# Designing a minibinder against a THUMP domain-containing protein

The target was a THUMP domain-containing protein from the Bacteroidota/Chlorobiota group.

Target sequence: MQSQSLFTRMTGKNVLMSFTGPFDTEVLSIFGKNIENSISQNKKLNKTIFKVFIELAQNVSYYSLEKEMTKKGEKAGVGTFIIQDFNDYYYFVLGNPIDERHEAILRDKCSRINSYDRDGLRAYKRELRKLPPGERGTGNIGLVQAALVSRNPLDYTFIEINDSQSFYIVAVKINKD

Starting binder sequence: MKQYIIYLKLKTDDGGYLEIFAFRAEDAVKIVEKYVKKTGDKNAKKLLKTLKKLEKRLDELEK

Modelled complex:
């Protein structure tokens, strides 16, 4: 049901770009560079857009329950992103399946991020940077960084798939200024 | 053969738009190649290079 709703949104009138597939690092870079080079004439805004896109997409790749694996043993999370163009902002919507444990973690993290002012959010980012580098560090920081860079709160929801799985959707506005 | 969902809205040199919707990267490439051959559109040529890179990487992931 909800994946049908997201699919319908992937080709809506305001959509500039959408993709469902593996969020491999090279795939994300290809999409990100295309966005940075073409989405607007404002180069500073385009760099902000690129940064937010990469942070959110890497978070999807890291935590998605659905993985694709190359013969070299590389893993990429499968997810969906949608980039929409509205009058005053771009809207980045990303989603992936998660388990109950990750749902609890993400609900707490998103709620906490939205409760902070900017100083609190910067302090929270500093605390997360103290964690060991790698999977945990990248996944823990990405949502905070997206909120900081965009200067907007996170929109998020969880849609129950079955007893053990939910579909996580996160979105963020990037003001056109 | 793996299927994905790829949608792009390309702003064309003449101020209009080309919409690309495909389930495979190779089909997205074919759509844009045809448009480039027909029009010579500079934005479409840039997108074609990007889509060919995407096609190559997605093919590598399927292997």
């Amino acid at each position: 049901m909800q994946s049908q709703s997201l699919f319908t949104r992937m080709t809506g009138k305001n959509v500039l770009m959408s993709f469902t597939g593996p969020f491999d690092t090279e795939v994300l870079s290809i999409f990100g560079k295309n966005i940075e080079n073409s989405i607007s004439q404002n180069k500073k805004l385009n760099k902000t857009i690129f940064k937010v896109f990469i942070e959110l997409a890497q978070n999807v790749s890291y935590y998605s329950l659905e993985k694709e694996m190359t013969k070299k043993g590389e893993k990429a999370g499968v997810g969906t992103f949608i980039i929409q163009d509205f009058n005053d902002y771009y809207y980045f919507v990303l989603g992936n399946p998660i388990d109950e444990r990750h749902e609890a973690i993400l609900r707490d993290k998103c709620s906490r991020i939205n409760s902070y002012d900017r100083d609190g959010l910067r302090a929270y980012k500093r605390e997360l940077r103290k964690l060991p580098p790698g999977e945990r560090g990248t996944g823990n920081i990405g949502l905070v960084q997206a909120a900081l860079v965009s200067r907007n709160p996170l929109d998020y929801t969880f849609i129950e798939i079955n007893d053990s799985q939910s579909f996580y959707i996160v979105a963020v506005k990037i003001n056109k200024d | 053969m793996k299927q994905y969902i790829i949608y792009l809205k390309l702003k064309t040199d003449d101020g209009g738009y080309l919409e690309i919707f495909a389930f495979r990267a190779e089909d997205a490439v074919k759509i844009v190649e045809k448009y480039v051959k027909k029009t010579g559109d500079k934005n479409a040529k840039k997108l074609l290079k990007t889509l060919k890179k995407l096609e190559k990487r997605l093919d590598e992931l399927e292997k």

All structures and binding effects here were predicted by computation, and none was measured.

## Step 1: Lys9→Leu

Binder Lys9, in the first strand, lay against target Leu16 and shared a backbone hydrogen bond with it. Predicted binding was stronger with leucine, and this variant became the parent, the best design so far and the basis for further mutations.

Leu9 kept both interactions, although binder Thr50 lost touch with target Asn34. A nonpolar side chain probably suited the neighbouring leucine better than a charged one.

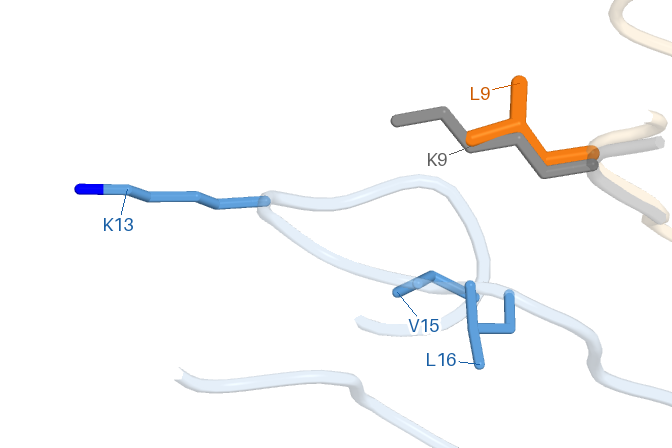
Lys9→Leu near target Lys13, Val15 and Leu16, with the old side chain gray, the new one orange and target residues blue. Here and below, any dashes link polar atoms that lie close in one sampled model; the text counts only contacts that most of the models share.

## Step 2: Ile6→Gln/Leu8→Ser/Leu58→Gln

Binder Ile6 and Leu8, on the first strand, touched target Phe19 and Met17 respectively, while Leu58, in the second helix, met target Phe19 and Pro22. The variant scored far below the parent.

No reliable binding arrangement emerged. Placing polar groups against this hydrophobic patch likely cost too much, though the mutations could not be judged separately.

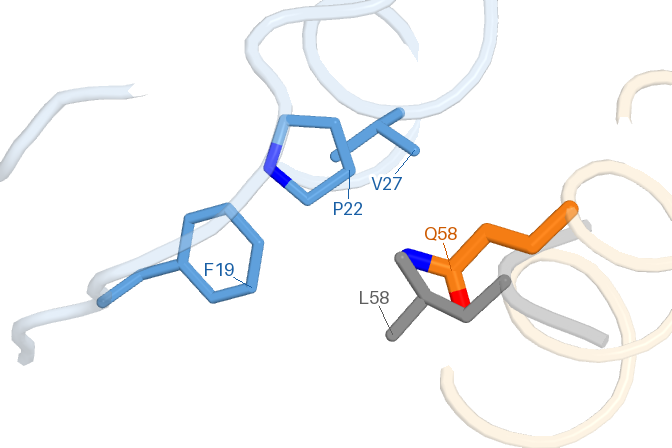
Leu58→Gln, overlaid on the parent's pose, with target Phe19, Pro22 and Val27.

## Step 3: Tyr7→Phe/Leu9→Lys/Lys63→Gln

Binder Tyr7 rested on target Thr11 and Val15 and hydrogen-bonded to Ser18, backbone to backbone. Leu9 lay on target Leu16, and the terminal Lys63 grazed target Lys71. The modelled interface deteriorated, so the parent stayed.

The contacts persisted, and Lys9 even added a hydrogen bond to the backbone of target Lys13. Undoing step 1 may have contributed to the decline.

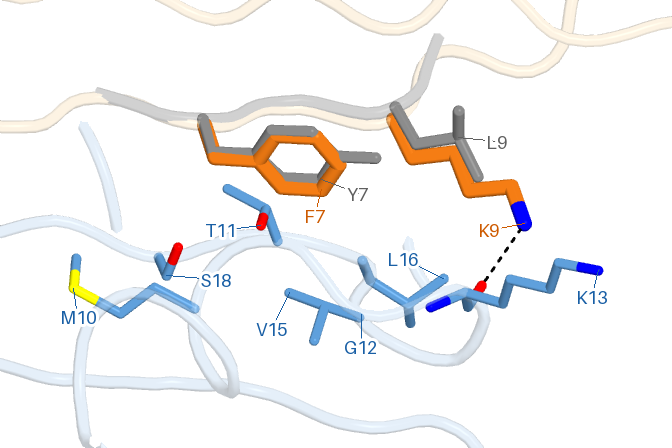
Tyr7→Phe/Leu9→Lys beside target Thr11, Lys13, Val15, Leu16 and Ser18.

## Step 4: Tyr7→Phe

This mutation removed only the hydroxyl from the binder ring lying on target Thr11 and Val15. Predicted binding was much weaker.

Phe7 retained the local contacts, while binder Arg57 lost its salt bridge to target Glu74. These contacts did not readily explain so large a drop.

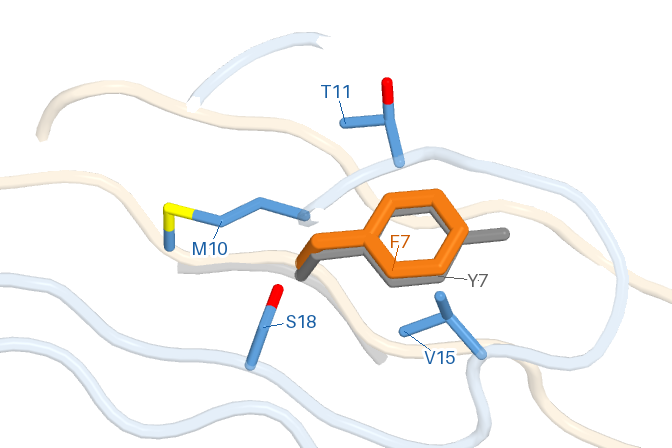
Tyr7→Phe with target Met10, Thr11, Val15 and Ser18.

## Step 5: Phe21→Ser/Lys53→Leu/Arg57→Ala

Binder Phe21, on the second strand, touched target Thr11. In the second helix, Lys53 leaned on target Ile30, and Arg57 lay against target Val27 while forming salt bridges with Asp24, Glu26 and Glu74. Together the mutations were predicted to be very harmful.

The complex could not be modelled with confidence. Losing the positive charge facing that acidic cluster was one plausible cause.

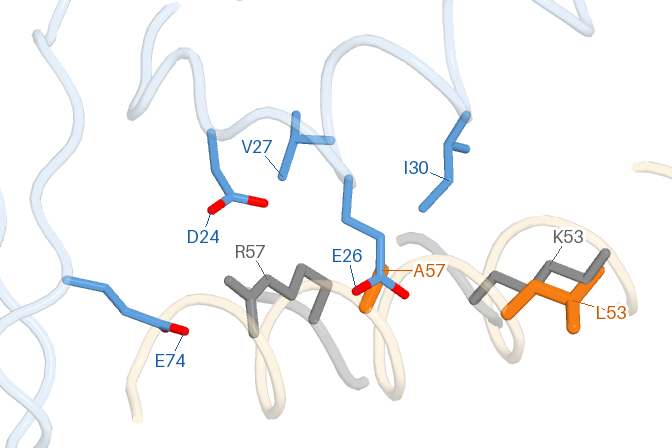
Arg57→Ala/Lys53→Leu, superimposed on the parent's pose, with target Asp24, Glu26, Val27, Ile30 and Glu74.

## Step 6: Ile5→Asn

Binder Ile5, in the first strand, nestled against target Phe7, Met10 and Thr20, with a backbone hydrogen bond to Thr20. Asparagine scored below the parent.

Asn5 kept the hydrogen bond and touched target Met10 and Thr20, but no longer reached Phe7. That lost packing may have accounted for the decline in this background.

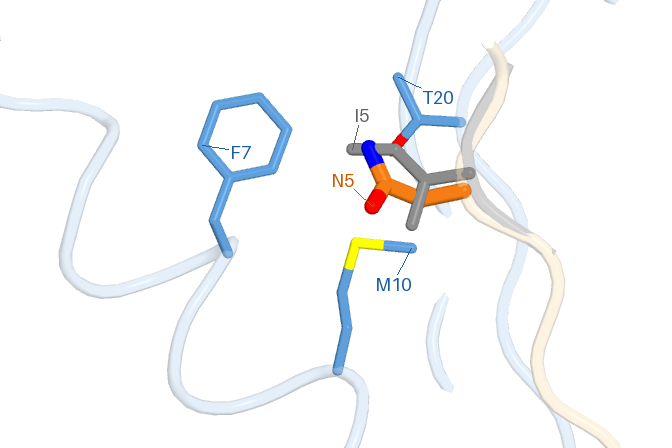
Ile5→Asn among target Phe7, Met10 and Thr20.

## Step 7: Lys2→Tyr/Tyr4→Lys/Tyr7→Leu

In the binder's opening loop, Lys2 formed a salt bridge with target Glu68, and Tyr4 covered target Gly21 and Pro22. Tyr7 sat on target Thr11 and Val15. The modelled interface deteriorated sharply.

The binder's placement became uncertain. The loss of the charge pair or of either ring could have been responsible.

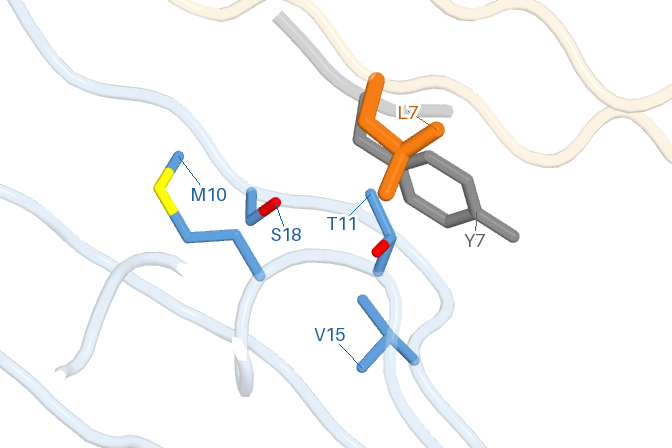
Tyr7→Leu, placed on the parent's pose, near target Met10, Thr11, Val15 and Ser18.

## Step 8: Ile5→Phe/Leu9→Val/Leu54→Lys

Binder Ile5 touched target Phe7, Met10 and Thr20, and Leu9 touched target Leu16. Leu54, in the second helix, sat against target Val27 and Phe31. Predicted binding was far weaker.

No trustworthy pose remained. Burying a lysine against nonpolar residues was a likely problem, and the larger ring at position 5 may have added crowding.

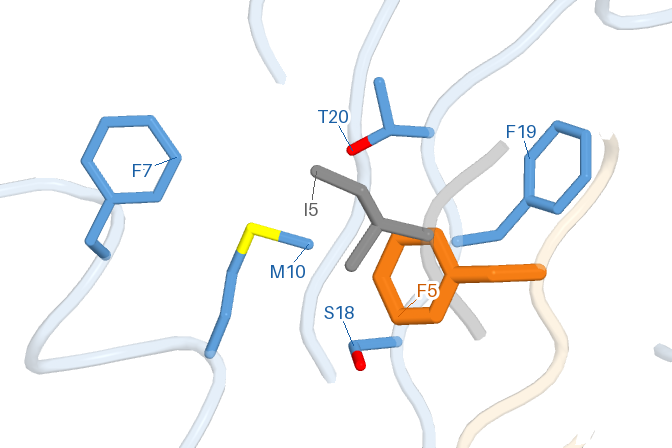
Ile5→Phe near target Phe7, Met10 and Thr20.

## Step 9: Phe23→Arg

Binder Phe23, in a loop, only brushed target Phe7. Arginine here was predicted to be very harmful.

The model no longer settled on a binding mode, which so marginal a contact could hardly explain. The ring may have supported the binder's own fold.

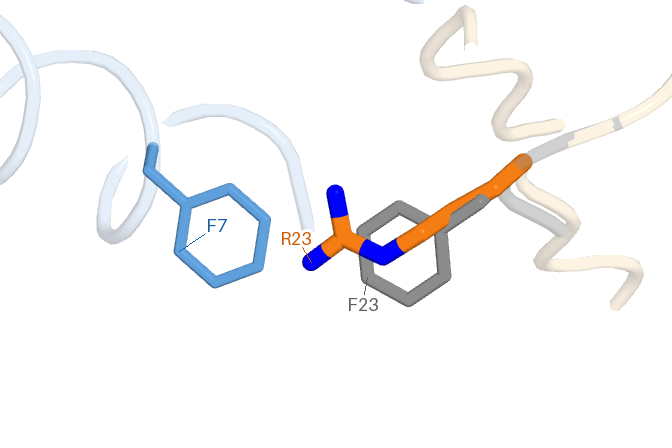
Phe23→Arg beside target Phe7.

## Step 10: Phe21→Tyr/Leu54→Lys/Leu61→Ile

Binder Phe21 met target Thr11, Leu54 met target Val27 and Phe31, and Leu61, late in the second helix, met target Pro22, Asp24 and Thr70. This combination scored well below the parent.

It gave no dependable complex. The other mutations were chemically mild, so suspicion again fell on Lys54, although it was never tested alone.

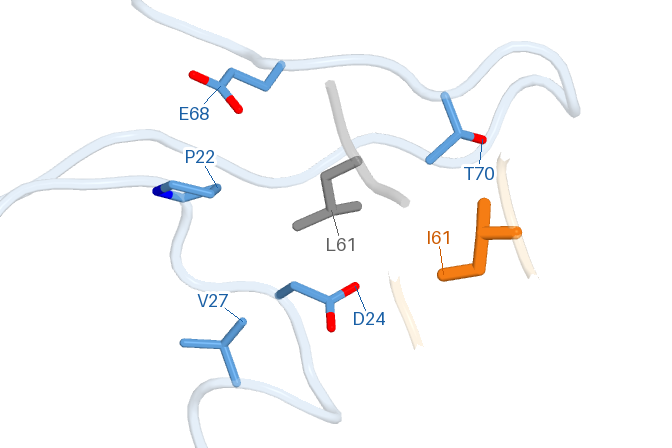
Leu61→Ile, overlaid on the parent's pose, with target Pro22, Asp24 and Thr70.

## Step 11: Lys2→Glu/Arg57→His/Lys63→Pro

Binder Lys2 paired with target Glu68, Arg57 paired with target Asp24, Glu26 and Glu74, and Lys63 skimmed target Lys71. A large deterioration of the modelled interface followed.

The pose was unresolved. Glutamate would be expected to repel target Glu68, and the shorter, mostly neutral histidine would replace arginine's salt bridges poorly.

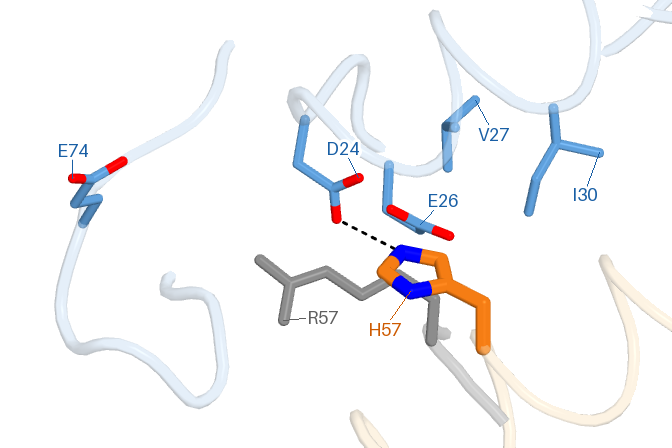
Arg57→His facing target Asp24, Glu26 and Glu74.

## Step 12: Ile5→Val/Ile6→Val/Leu47→Gln

Binder Ile5 contacted target Phe7, Met10 and Thr20, and Ile6 contacted target Phe19. Leu47, in the second helix, scarcely reached target Asn34. Predicted binding became much weaker.

No convincing arrangement was found. The valines may have underfilled the interface, or glutamine may have disturbed the binder's internal packing.

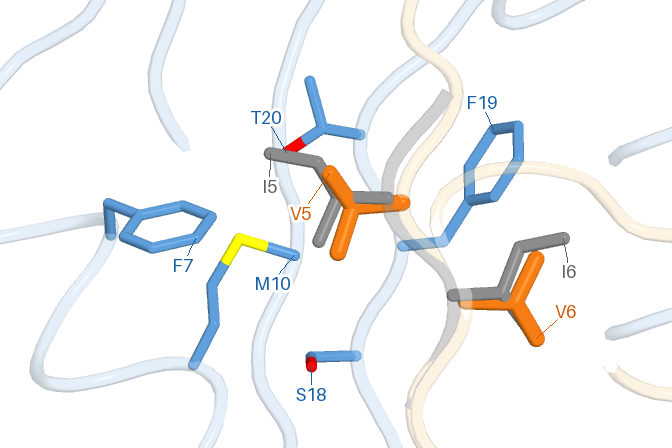
Ile5→Val/Ile6→Val with target Phe7, Met10, Phe19 and Thr20.

## Step 13: Tyr7→Phe/Leu8→Phe/Lys63→Gln

Binder Tyr7 lay on target Thr11 and Val15, Leu8 lay on target Met17, and Lys63 made glancing contact with target Lys71. The modelled interface improved, and this variant became the parent.

Phe7 kept the tyrosine's contacts, while Phe8 reached target Phe31 as well as Met17. Gln63 settled against target Lys71, and binder Thr50 regained target Asn34. The added aromatic packing was a plausible source of the gain, since the other mutations had appeared in the lower-scoring step 3. That variant also carried Lys9, however, so Phe8's contribution was not isolated.

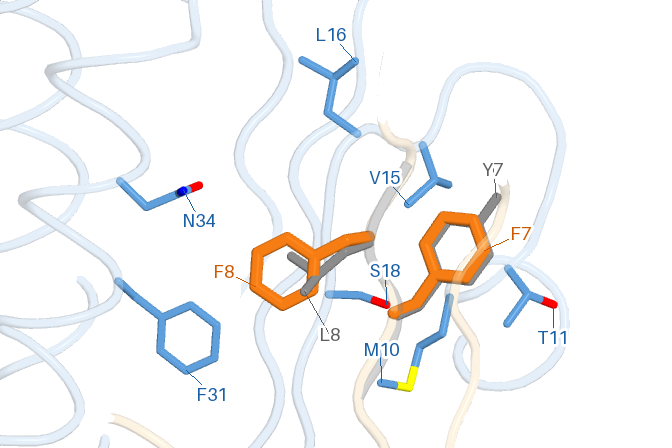
Tyr7→Phe/Leu8→Phe near target Thr11, Val15, Ser18, Phe31 and Asn34.

## Step 14: Ile5→Asn/Phe21→His/Ala25→Pro

Binder Ile5 touched target Phe7, Met10 and Thr20, and Phe21 touched target Thr11. Ala25, in the first helix, had no persistent target contact. The set was predicted to be helpful and was carried forward as the new parent.

Asn5 kept the backbone bond to target Thr20 and, unlike in step 6, touched both Phe7 and Met10. His21 stayed on target Thr11, and Pro25 made no lasting contact. The contacts left the gain unexplained, but asparagine's effect appeared to depend on the surrounding sequence.

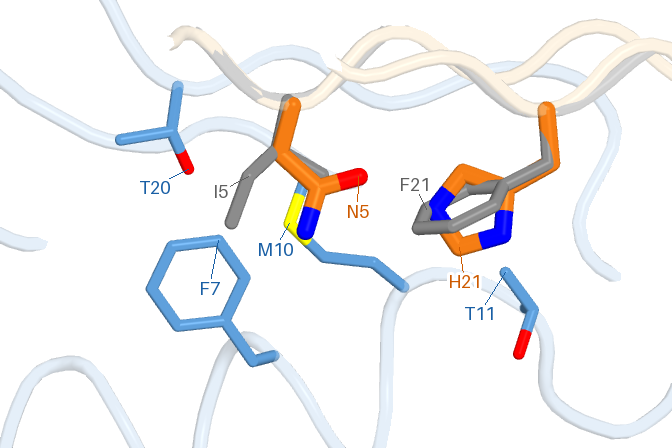
Ile5→Asn/Phe21→His with target Phe7, Met10, Thr11 and Thr20.

## Step 15: Tyr4→Leu/Phe8→Leu/Leu61→Val

Binder Tyr4 covered target Gly21 and Pro22, Phe8 spanned target Met17 and Phe31, and Leu61 met target Pro22, Asp24 and Thr70. The variant fell far below the parent in predicted binding.

Its position on the target was unclear. Every replacement was smaller, suggesting that too much packing had been removed.

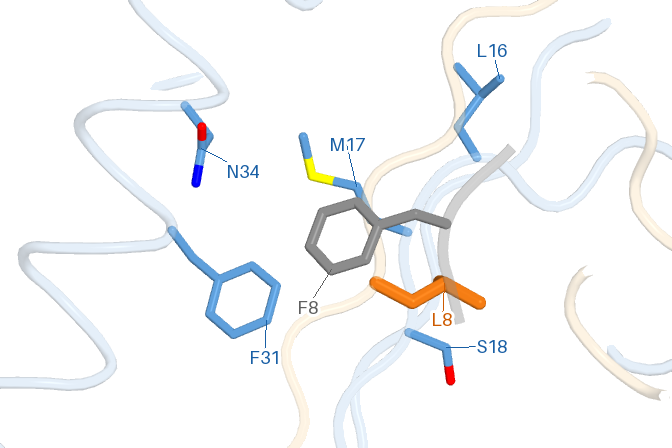
Phe8→Leu near target Met17, Phe31 and Asn34.

## Step 16: Lys2→Leu/Tyr4→Leu/Leu54→Arg

Binder Lys2 paired with target Glu68, Tyr4 rested on target Gly21 and Pro22, and Leu54 faced target Val27 and Phe31. These mutations were predicted to be severely harmful.

The model offered no credible pose. Charge at a nonpolar site was again a likely liability, alongside the lost salt bridge and ring.

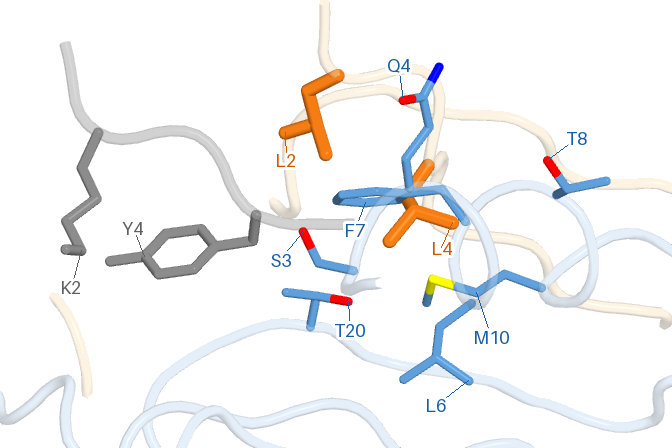
Tyr4→Leu/Lys2→Leu, set on the parent's pose, with target Phe7, Met10 and Thr20 among the residues drawn.

## Step 17: Arg57→Ser/Leu58→Phe/Leu61→Val

Along the second helix, binder Arg57 formed salt bridges with target Asp24 and Glu26, Leu58 touched target Phe19 and Pro22, and Leu61 touched target Pro22, Asp24 and Thr70. The modelled interface deteriorated greatly, and the parent was kept.

No well-defined complex resulted. Serine could not supply arginine's charge, and the other replacements may have spoiled the fit around target Pro22.

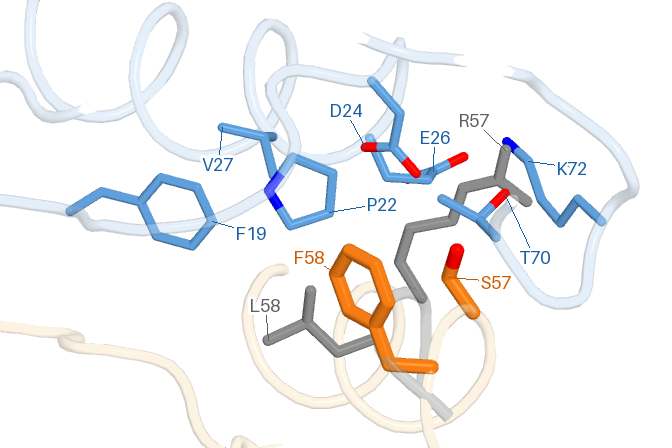
Arg57→Ser/Leu58→Phe with target Phe19, Pro22, Asp24, Glu26 and Val27.

## The final design

The best design came from step 14 and carried Ile5→Asn/Tyr7→Phe/Leu8→Phe/Lys9→Leu/Phe21→His/Ala25→Pro/Lys63→Gln. Its interface was modelled with confidence, and its predicted binding was far stronger than that of the starting binder.

Final binder sequence: MKQYNIFFLLKTDDGGYLEIHAFRPEDAVKIVEKYVKKTGDKNAKKLLKTLKKLEKRLDELEQ

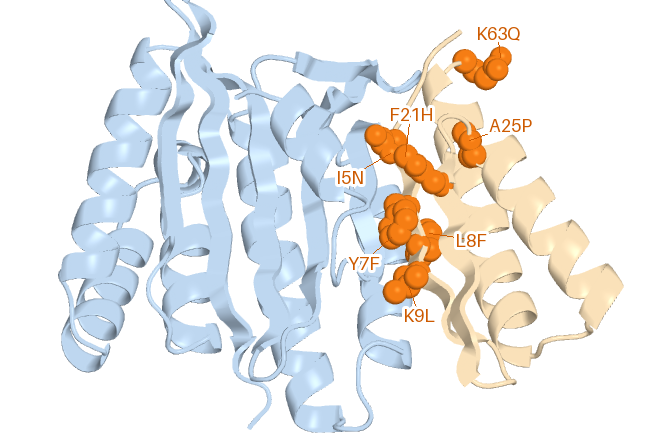
The final complex, with the target pale blue, the binder pale orange and side chains that differ from the start as orange spheres.

## What this target wants from a binder

The predictions favored a binder strand whose positions 5, 7 and 9 paired through the backbone with target Thr20, Ser18 and Leu16. Its preferred side chains were largely hydrophobic: Ile6 on target Phe19, Phe8 on target Met17 and Phe31, and leucine rather than lysine at position 9. Asn5 and Phe7 each scored worse alone and appeared in improved designs only with other mutations.

On the second helix, the favored designs kept Leu54, Leu58 and Leu61 over target Phe19, Pro22, Val27 and Phe31. They also kept Arg57 beside target Asp24 and Glu26 and, in the opening loop, Lys2 beside target Glu68 and Tyr4 on target Pro22. Support for these residues came from combined mutations, so their individual importance remained uncertain.

The predictions argued against charge at binder position 54, polar replacements across the hydrophobic patch, shrinking several packing residues together and removing the positive charges facing the target's acidic residues. They also favored keeping binder Phe23 over arginine, despite its minimal contact with the target.